Biochemist: A phenylalanine ends the chain of our target, a DUF3168 domain-containing protein, and several side chains of a 90-residue minibinder gather around it.

The target is: MTTPPSAFPDVEKLVVDVLKADPALAGVTVAAQAPAGFDGTQNAVLVNRRGGAWIGDLHVDKPLIEFEVYAPTKTAAHVLANAARRALLATLGKQLGAHVVSDAEEKDGPRWMPDYLYRGANRYLCVIQLSLNVF

The starting binder is: SKLLTEKEFEEVVKELKKILVKKFPKDAEKIRKQFKKSEETMRNIWKMAKKSGFSATETALLIINNILEKNKISFKDVEKEVEKILKKLQ

Predicted complex (target, then binder):
């Protein structure tokens, strides 16, 4: 009866909006791509969809969300990584745009990976898979 | 087709839990815990499906599939039981 959606949702935009709204990430750059002049020294969370399953016929999307967390120090990056992780996992059961987050699973916990493009800038990586019921 | 009422939503959840606990008795406590954890999720799926015009059957399947996946239960293993739930909505 209900027509399957023709495209998977723009989950990068939706996740960016959720993270931007979290008080623990106030003043942190949250984006789907590096801003102009980015050199890895800034407080930032960069959000990318790394794939996952789009099952349009069932109105389900299962994006793998990767976020890269930068800060001026490793300790600060660790703090921001935990905050971003908490905020994303807390979407479980809630609306994300017009969709419902029906599951949230940490696939790769915060992993220290200095960014060699920026001379070892402080970076943590984390992968969380969401399951969305798409409406 | 008709929308899933709140009473029907509650009945779907109740009947699904009964079926899963009966069919997988060694996992009964884990299954009951999962239903409790998923209360908000199932209700939000129901509300959004209703708002979006999904039929009662479509809405029930979204809820059922969510719970089966969280308990790592294949739809194939409970297909006949689920079919009985869905027939009550017709």
């Amino acid at each position: 009866m209900t027509t399957p959606p023709s495209a998977f949702p723009d989950v990068e935009k939706l996740v960016v909006d959720v993270l931007k709204a979290d008080p623990a990430l106030a003043g942190v750059t949250v984006a789907a791509q590096a801003p102009a002049g980015f050199d890895g020294t800034q407080n930032a969370v960069l959000v990318n969809r790394r794939g996952g399953a789009w099952i349009g016929d069932l109105h389900v999307d299962k994006p793998l969300i990767e976020f890269e967390v930068y800060a001026p120090t490793k300790t600060a990056a660790h703090v921001l990584a935990n905050a971003a992780r908490r905020a994303l996992l807390a979407t479980l059961g809630k609306q994300l745009g017009a969709h419902v987050v029906s599951d949230a699973e940490e696939k790769d916990g915060p992993r220290w990976m200095p960014d060699y493009l920026y001379r070892g800038a402080n970076r943590y990586l984390c992968v969380i898979q969401l399951s969305l019921n798409v409406f | 087709s008709k929308l899933l009422t709140e009473k029907e939503f509650e009945e779907v959840v109740k009947e699904l839990k009964k079926i899963l606990v009966k069919k997988f008795p060694k996992d009964a406590e884990k299954i009951r815990k999962q239903f409790k954890k998923s209360e908000e999720t199932m209700r939000n799926i129901w509300k959004m499906a209703k708002k979006s015009g999904f039929s009662a059957t479509e809405t029930a399947l979204l809820i059922i599939n969510n719970i089966l996946e969280k308990n790592k239960i294949s739809f194939k293993d409970v297909e006949k039981e689920v079919e009985k739930i869905l027939k009550k909505l017709q």

Structural biologist: That is target Phe135, and the binder's second and third helices also cover the neighbouring strands. All structures and binding outcomes here are computer predictions, not measurements.

Biochemist: The first step is Leu4Met + Ser52His. Binder Leu4 has no lasting target contact, while Ser52 rests on Phe135. What happens?

Structural biologist: A far weaker binder is expected. No reliable placement emerges, so contacts cannot explain why.

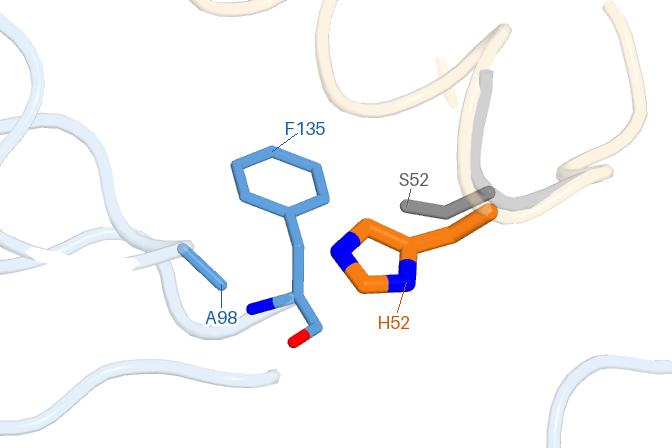
Ser52His overlaid on the earlier pose near target Ala98 and Phe135, with the old side chain gray, the new orange and target residues blue. Throughout, dashed lines are the polar contacts of just the one model drawn; the text goes by what most predictions agree on, which may be fewer bonds.

Biochemist: Back to the start, then, with Asn44Tyr + Met48His + Phe54Leu? Asn44 hydrogen-bonds to target Gly93's backbone, Met48 spans target Gln95, Ala98, Val100 and Phe135, and loop residue Phe54 meets target Thr2, His59 and Phe135.

Structural biologist: This is also expected to bind far more weakly. The binder shifts position, with His48 hydrogen-bonding to target Asp57. Disrupting the nonpolar cover over Phe135 may be responsible.

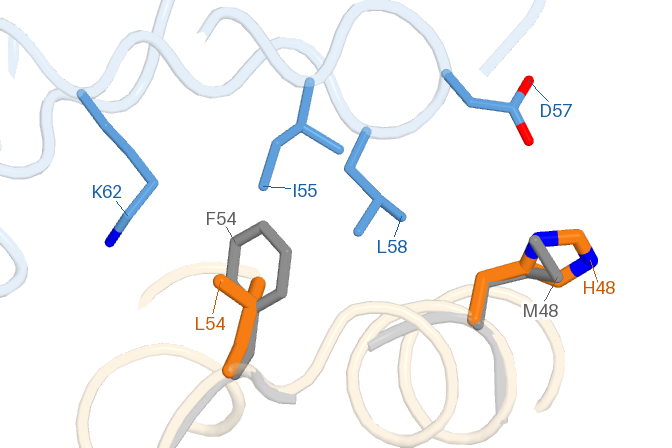
Met48His + Phe54Leu near target Ile55, Asp57, Leu58 and Lys62, with the old binder overlaid on the new pose.

Biochemist: What about Ser52His + Ser55Pro + Leu62Met? Ser52 and third-helix Leu62 touch target Phe135; Ser55, in the loop, has no steady partner.

Structural biologist: That is expected to be a stronger binder and becomes the best design so far. Met62 reaches target His59 as well as Phe135, His52 stays on Phe135, and Pro55 grazes target Thr2. Flexible methionine may fit better and proline may stiffen the loop, but their contributions are not separated.

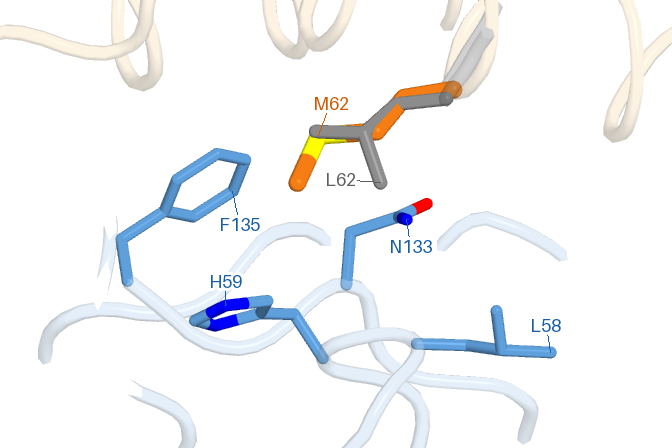
Leu62Met beside target Leu58, His59, Asn133 and Phe135.

Biochemist: From there, His52Met + Glu69Gly changes a contact with target Phe135 and a salt bridge to target Lys62. The result?

Structural biologist: The prediction is a weaker binder. Met52 still touches Phe135, but the bridge is gone, and glycine probably loosens the third helix.

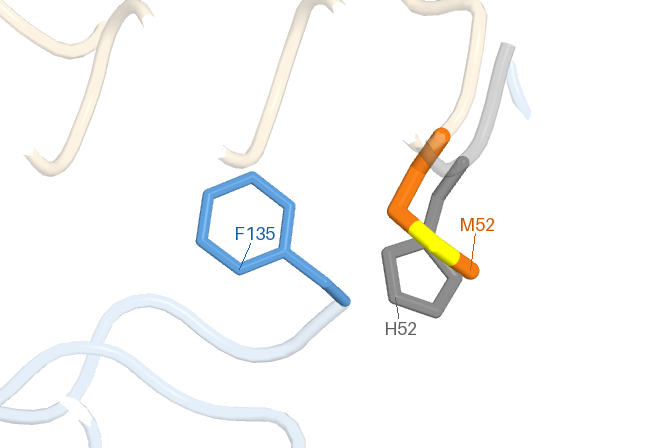
His52Met beside target Phe135.

Biochemist: And Ile45Met + Met62Ile + Lys80Glu? Ile45 lies on target Val100 and Asn133, Met62 on target His59 and Phe135, and Lys80 outside the interface.

Structural biologist: Binding is expected to be much weaker. Met45 adds target Ser102, but Ile62 leaves both former partners. A branched side chain may fit poorly there, although the other mutations could contribute.

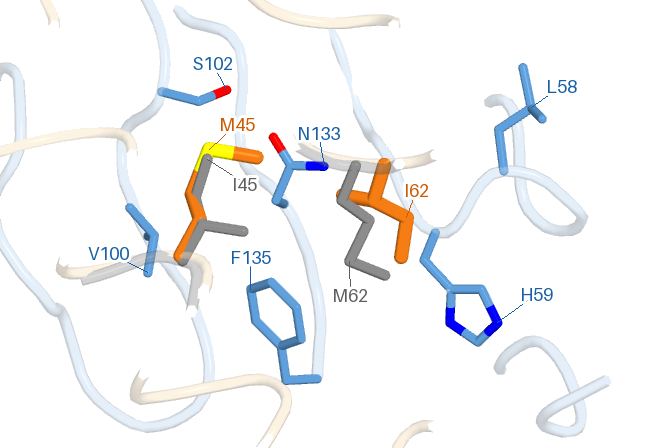
Ile45Met + Met62Ile with target His59, Val100, Ser102, Asn133 and Phe135.

Biochemist: How does Met48Ala + Phe75Lys fare? Met48 stretches from target Gln95 to Phe135, while fourth-helix Phe75 has no regular target contact.

Structural biologist: It is expected to be a stronger binder, and both mutations are kept. Ala48 touches only Phe135, and Lys75 stays off the target. Contacts don't explain the gain; alanine's preference for helices might contribute.

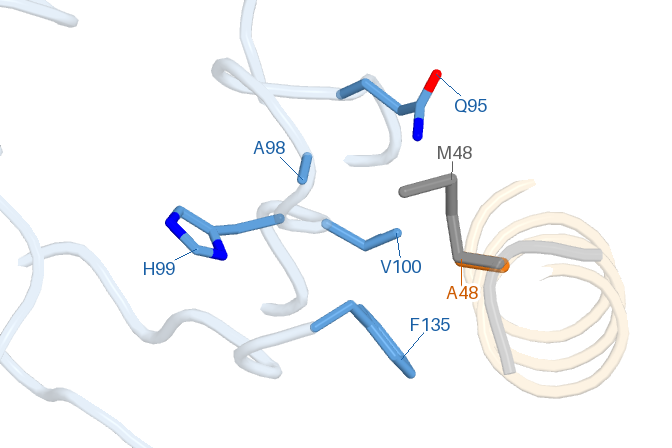
Met48Ala near target Gln95, Ala98, Val100 and Phe135.

Biochemist: Next is Thr41Tyr + Ile45Gln, in the second helix. Thr41 sits against target Gly93 and Ser102, and Ile45 against target Val100 and Asn133.

Structural biologist: A much weaker binder is expected, with no dependable bound arrangement. Tyrosine may crowd a close approach, while glutamine puts a polar group where a nonpolar one met valine.

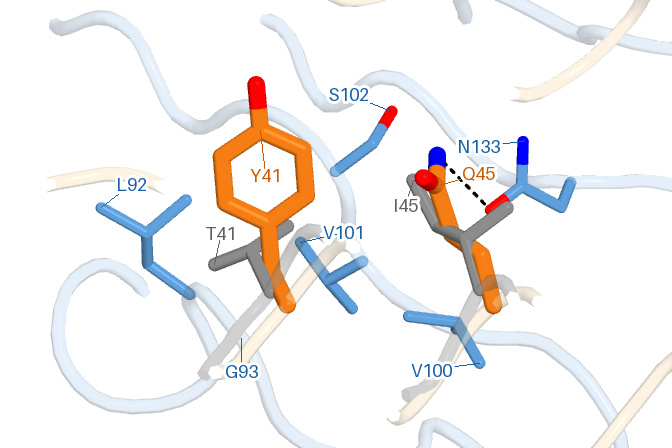
Thr41Tyr + Ile45Gln with target Gly93, Val100, Ser102 and Asn133.

Biochemist: Ala48 and His52 both touch target Phe135. What does reverting them with Ala48Met + His52Ser do?

Structural biologist: Expected binding is about the same, so the best design so far stands. Met48 regains its broad contacts and Ser52 meets Phe135, suggesting that either pair serves in this background.

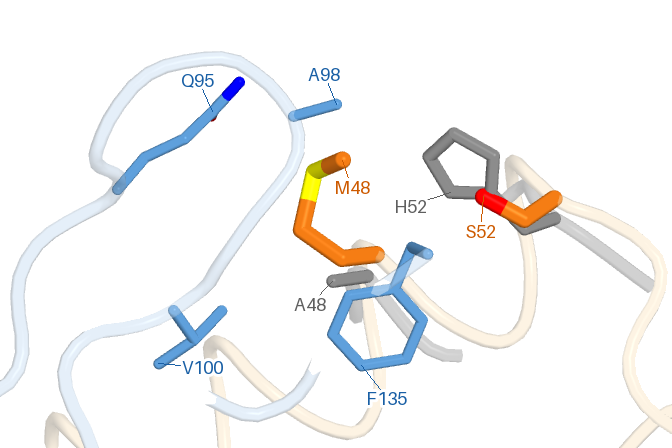
Ala48Met + His52Ser beside target Gln95, Ala98, Val100 and Phe135.

Biochemist: Then Ala48Gly + Phe54Asn + Glu69Gln? Ala48 and Phe54 flank target Phe135, and Glu69 pairs with target Lys62.

Structural biologist: This is expected to be a far weaker binder. All three replacements merely brush the target, and binder Glu58 loses its backbone hydrogen bonds to target Met1 and Thr2. Losing nonpolar surface and a charge pair together probably costs too much.

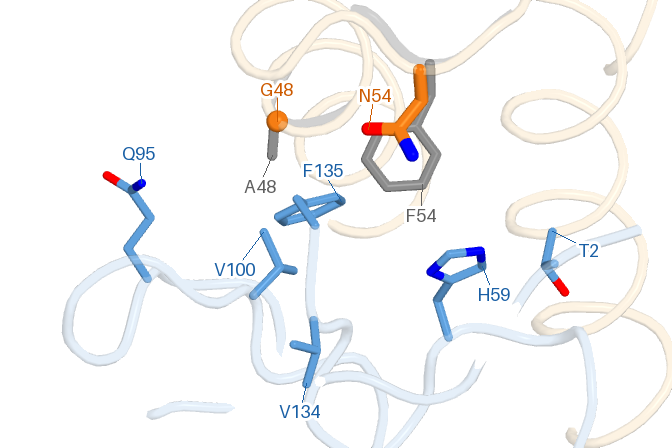
Ala48Gly + Phe54Asn near target Thr2, His59, Val100 and Phe135.

Biochemist: What of Asn66Val + Glu81Asp? Asn66, in the third helix, hydrogen-bonds to target Ser102's backbone; Glu81 is off the interface.

Structural biologist: A stronger binder is expected, and both mutations carry forward. Val66 nestles against Ser102, while Asp81 remains off the target. Binder Glu40 and Lys70 gain salt bridges to target Lys94 and Asp103, respectively. A compact nonpolar residue may seat the helix better, though valine is not tested alone.

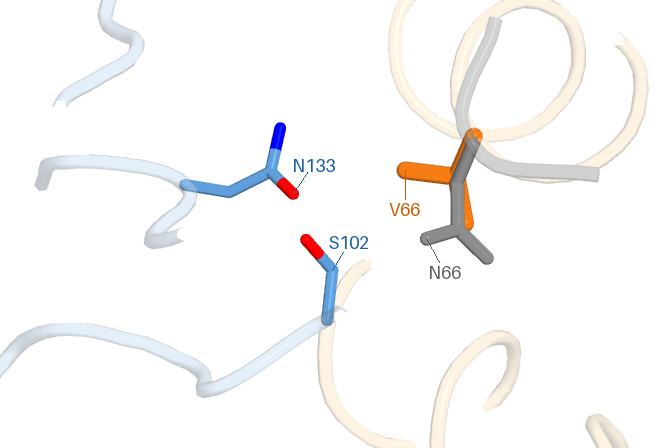
Asn66Val beside target Ser102 and Asn133.

Biochemist: Now Ser1Ala + Phe54Leu + Glu58Asn. Ser1 has no steady partner, Phe54 meets target Thr2, His59 and Phe135, and Glu58 hydrogen-bonds to target Met1 and Thr2.

Structural biologist: Predicted binding is far weaker. Leu54 and Asn58 contact only Met1, and binder Ala49 leaves Phe135. The smaller side chains seem unable to hold both ends of the target chain.

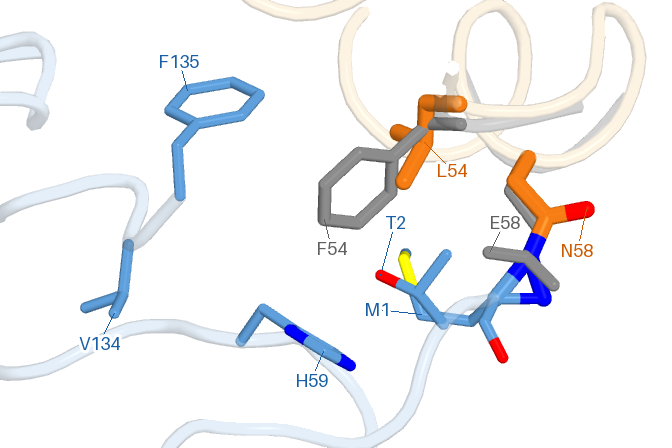
Phe54Leu + Glu58Asn with target Met1, Thr2, His59 and Phe135.

Biochemist: And Glu10Lys + Val66Asp? Glu10 is outside the interface, and Val66 rests on target Ser102.

Structural biologist: That is expected to be a much weaker binder. Asp66 hardly reaches Ser102, and the bridges to target Lys94 and Asp103 disappear. Since asparagine and valine both fit here, the cost of burying a charge is a plausible cause.

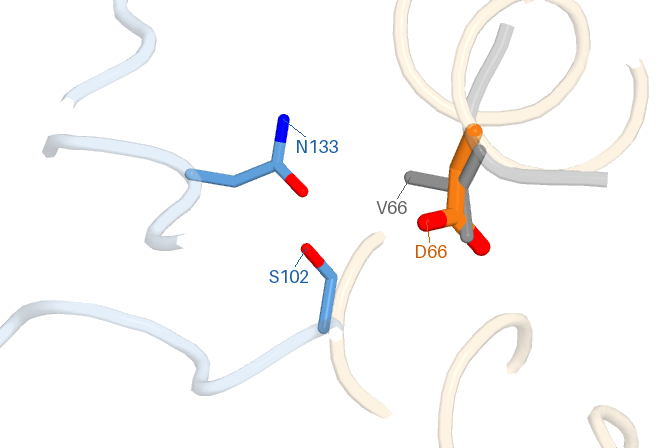
Val66Asp beside target Ser102 and Asn133.

Biochemist: What does Ala48Met + His52Ser do to those two Phe135 contacts now that the binder has Val66 and Asp81?

Structural biologist: This time a weaker binder is expected. Met48 spreads out as before, but Ser52 only skims target Phe135. The same mutations apparently depend on their background.

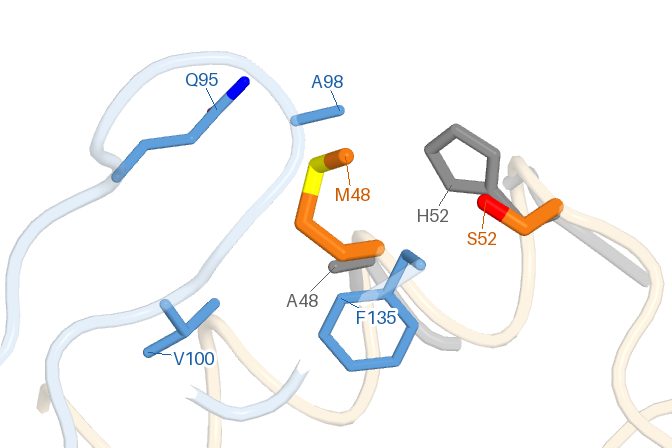
Ala48Met + His52Ser near target Gln95, Ala98, Val100 and Phe135.

Biochemist: Ile19Thr + Ala48His + His52Ser changes the same pair, plus a first-helix residue with no lasting target contact. How does it compare?

Structural biologist: It is expected to bind more weakly. His48 hydrogen-bonds to target Gln95 and touches Val100 and Phe135, and Ser52 retains Phe135, so contacts offer no clear reason. Thr19 might disturb the binder's own fold.

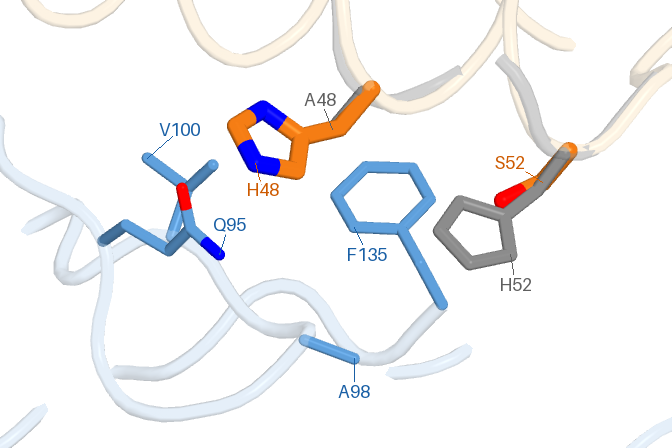
Ala48His + His52Ser near target Gln95, Ala98, Val100 and Phe135.

Biochemist: How about Pro55Gln + Glu58Asn? Pro55 grazes target Thr2, and Glu58 holds target Met1 and Thr2.

Structural biologist: The expectation is a far weaker binder. Neither replacement keeps a steady contact, and binder Phe54 loses Thr2. Asparagine probably lacks the reach and charge that suit the target's amino terminus, and the loop may slacken.

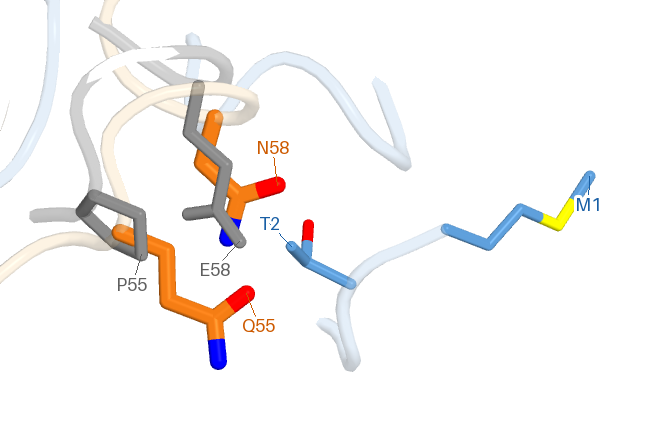
Pro55Gln + Glu58Asn beside target Met1 and Thr2.

Biochemist: And Glu40Arg + His52Lys + Met62Ile? Glu40 pairs with target Lys94, His52 touches target Phe135, and Met62 meets target His59 and Phe135.

Structural biologist: It is expected to be a weaker binder. Arg40 trades the salt bridge for a hydrogen bond to target Leu92's backbone. Lys52 and Ile62 keep Phe135, but the His59 contact goes. Positive charge near Lys94 and isoleucine's shorter reach may both hurt.

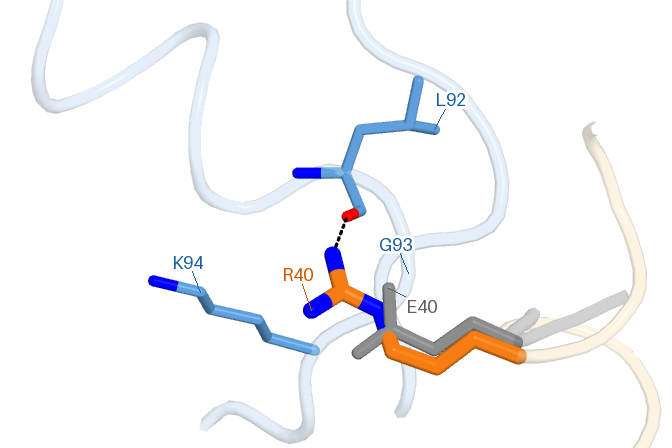
Glu40Arg near target Leu92, Gly93 and Lys94.

Biochemist: Which design is best overall?

Structural biologist: The one carrying Met48Ala + Ser52His + Ser55Pro + Leu62Met + Asn66Val + Phe75Lys + Glu81Asp. It is expected to be a far stronger binder than the start, with a confidently predicted interface.

Its sequence is: SKLLTEKEFEEVVKELKKILVKKFPKDAEKIRKQFKKSEETMRNIWKAAKKHGFPATETALMIINVILEKNKISKKDVEKDVEKILKKLQ

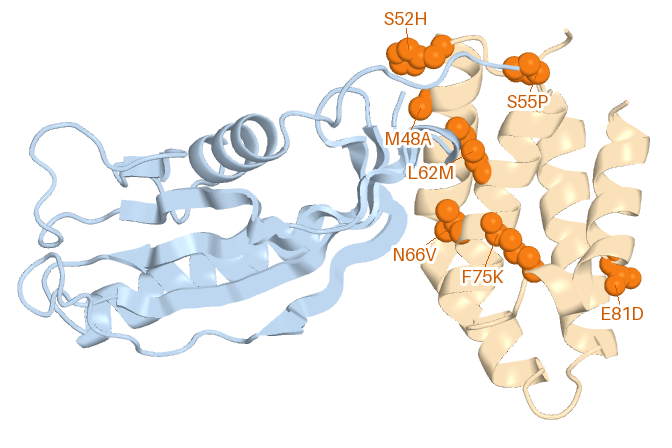
The final complex, with the target pale blue, the binder pale orange and side chains that differ from the start as orange spheres.

Biochemist: So what does this target want from a binder?

Structural biologist: Mutations come in groups, so individual preferences are inferred. The predictions favor surrounding target Phe135 with the binder's aromatic Phe54, flexible Met62, small Ala48 and Ala49, and His52. Along the target strands they favor compact Thr41, nonpolar Ile45 and Val66, and a backbone hydrogen bond from Asn44. At the edges, binder Glu58 holds the target's amino terminus, while Glu40, Glu69 and Lys70 complement target Lys94, Lys62 and Asp103.

They disfavor designs that shrink binder positions 54 or 58, put isoleucine at 62 or aspartate at 66, combine bulk at 41 with polarity at 45, or give up the salt bridges. Extra contacts from a larger residue at 48 bring no predicted advantage in these combinations.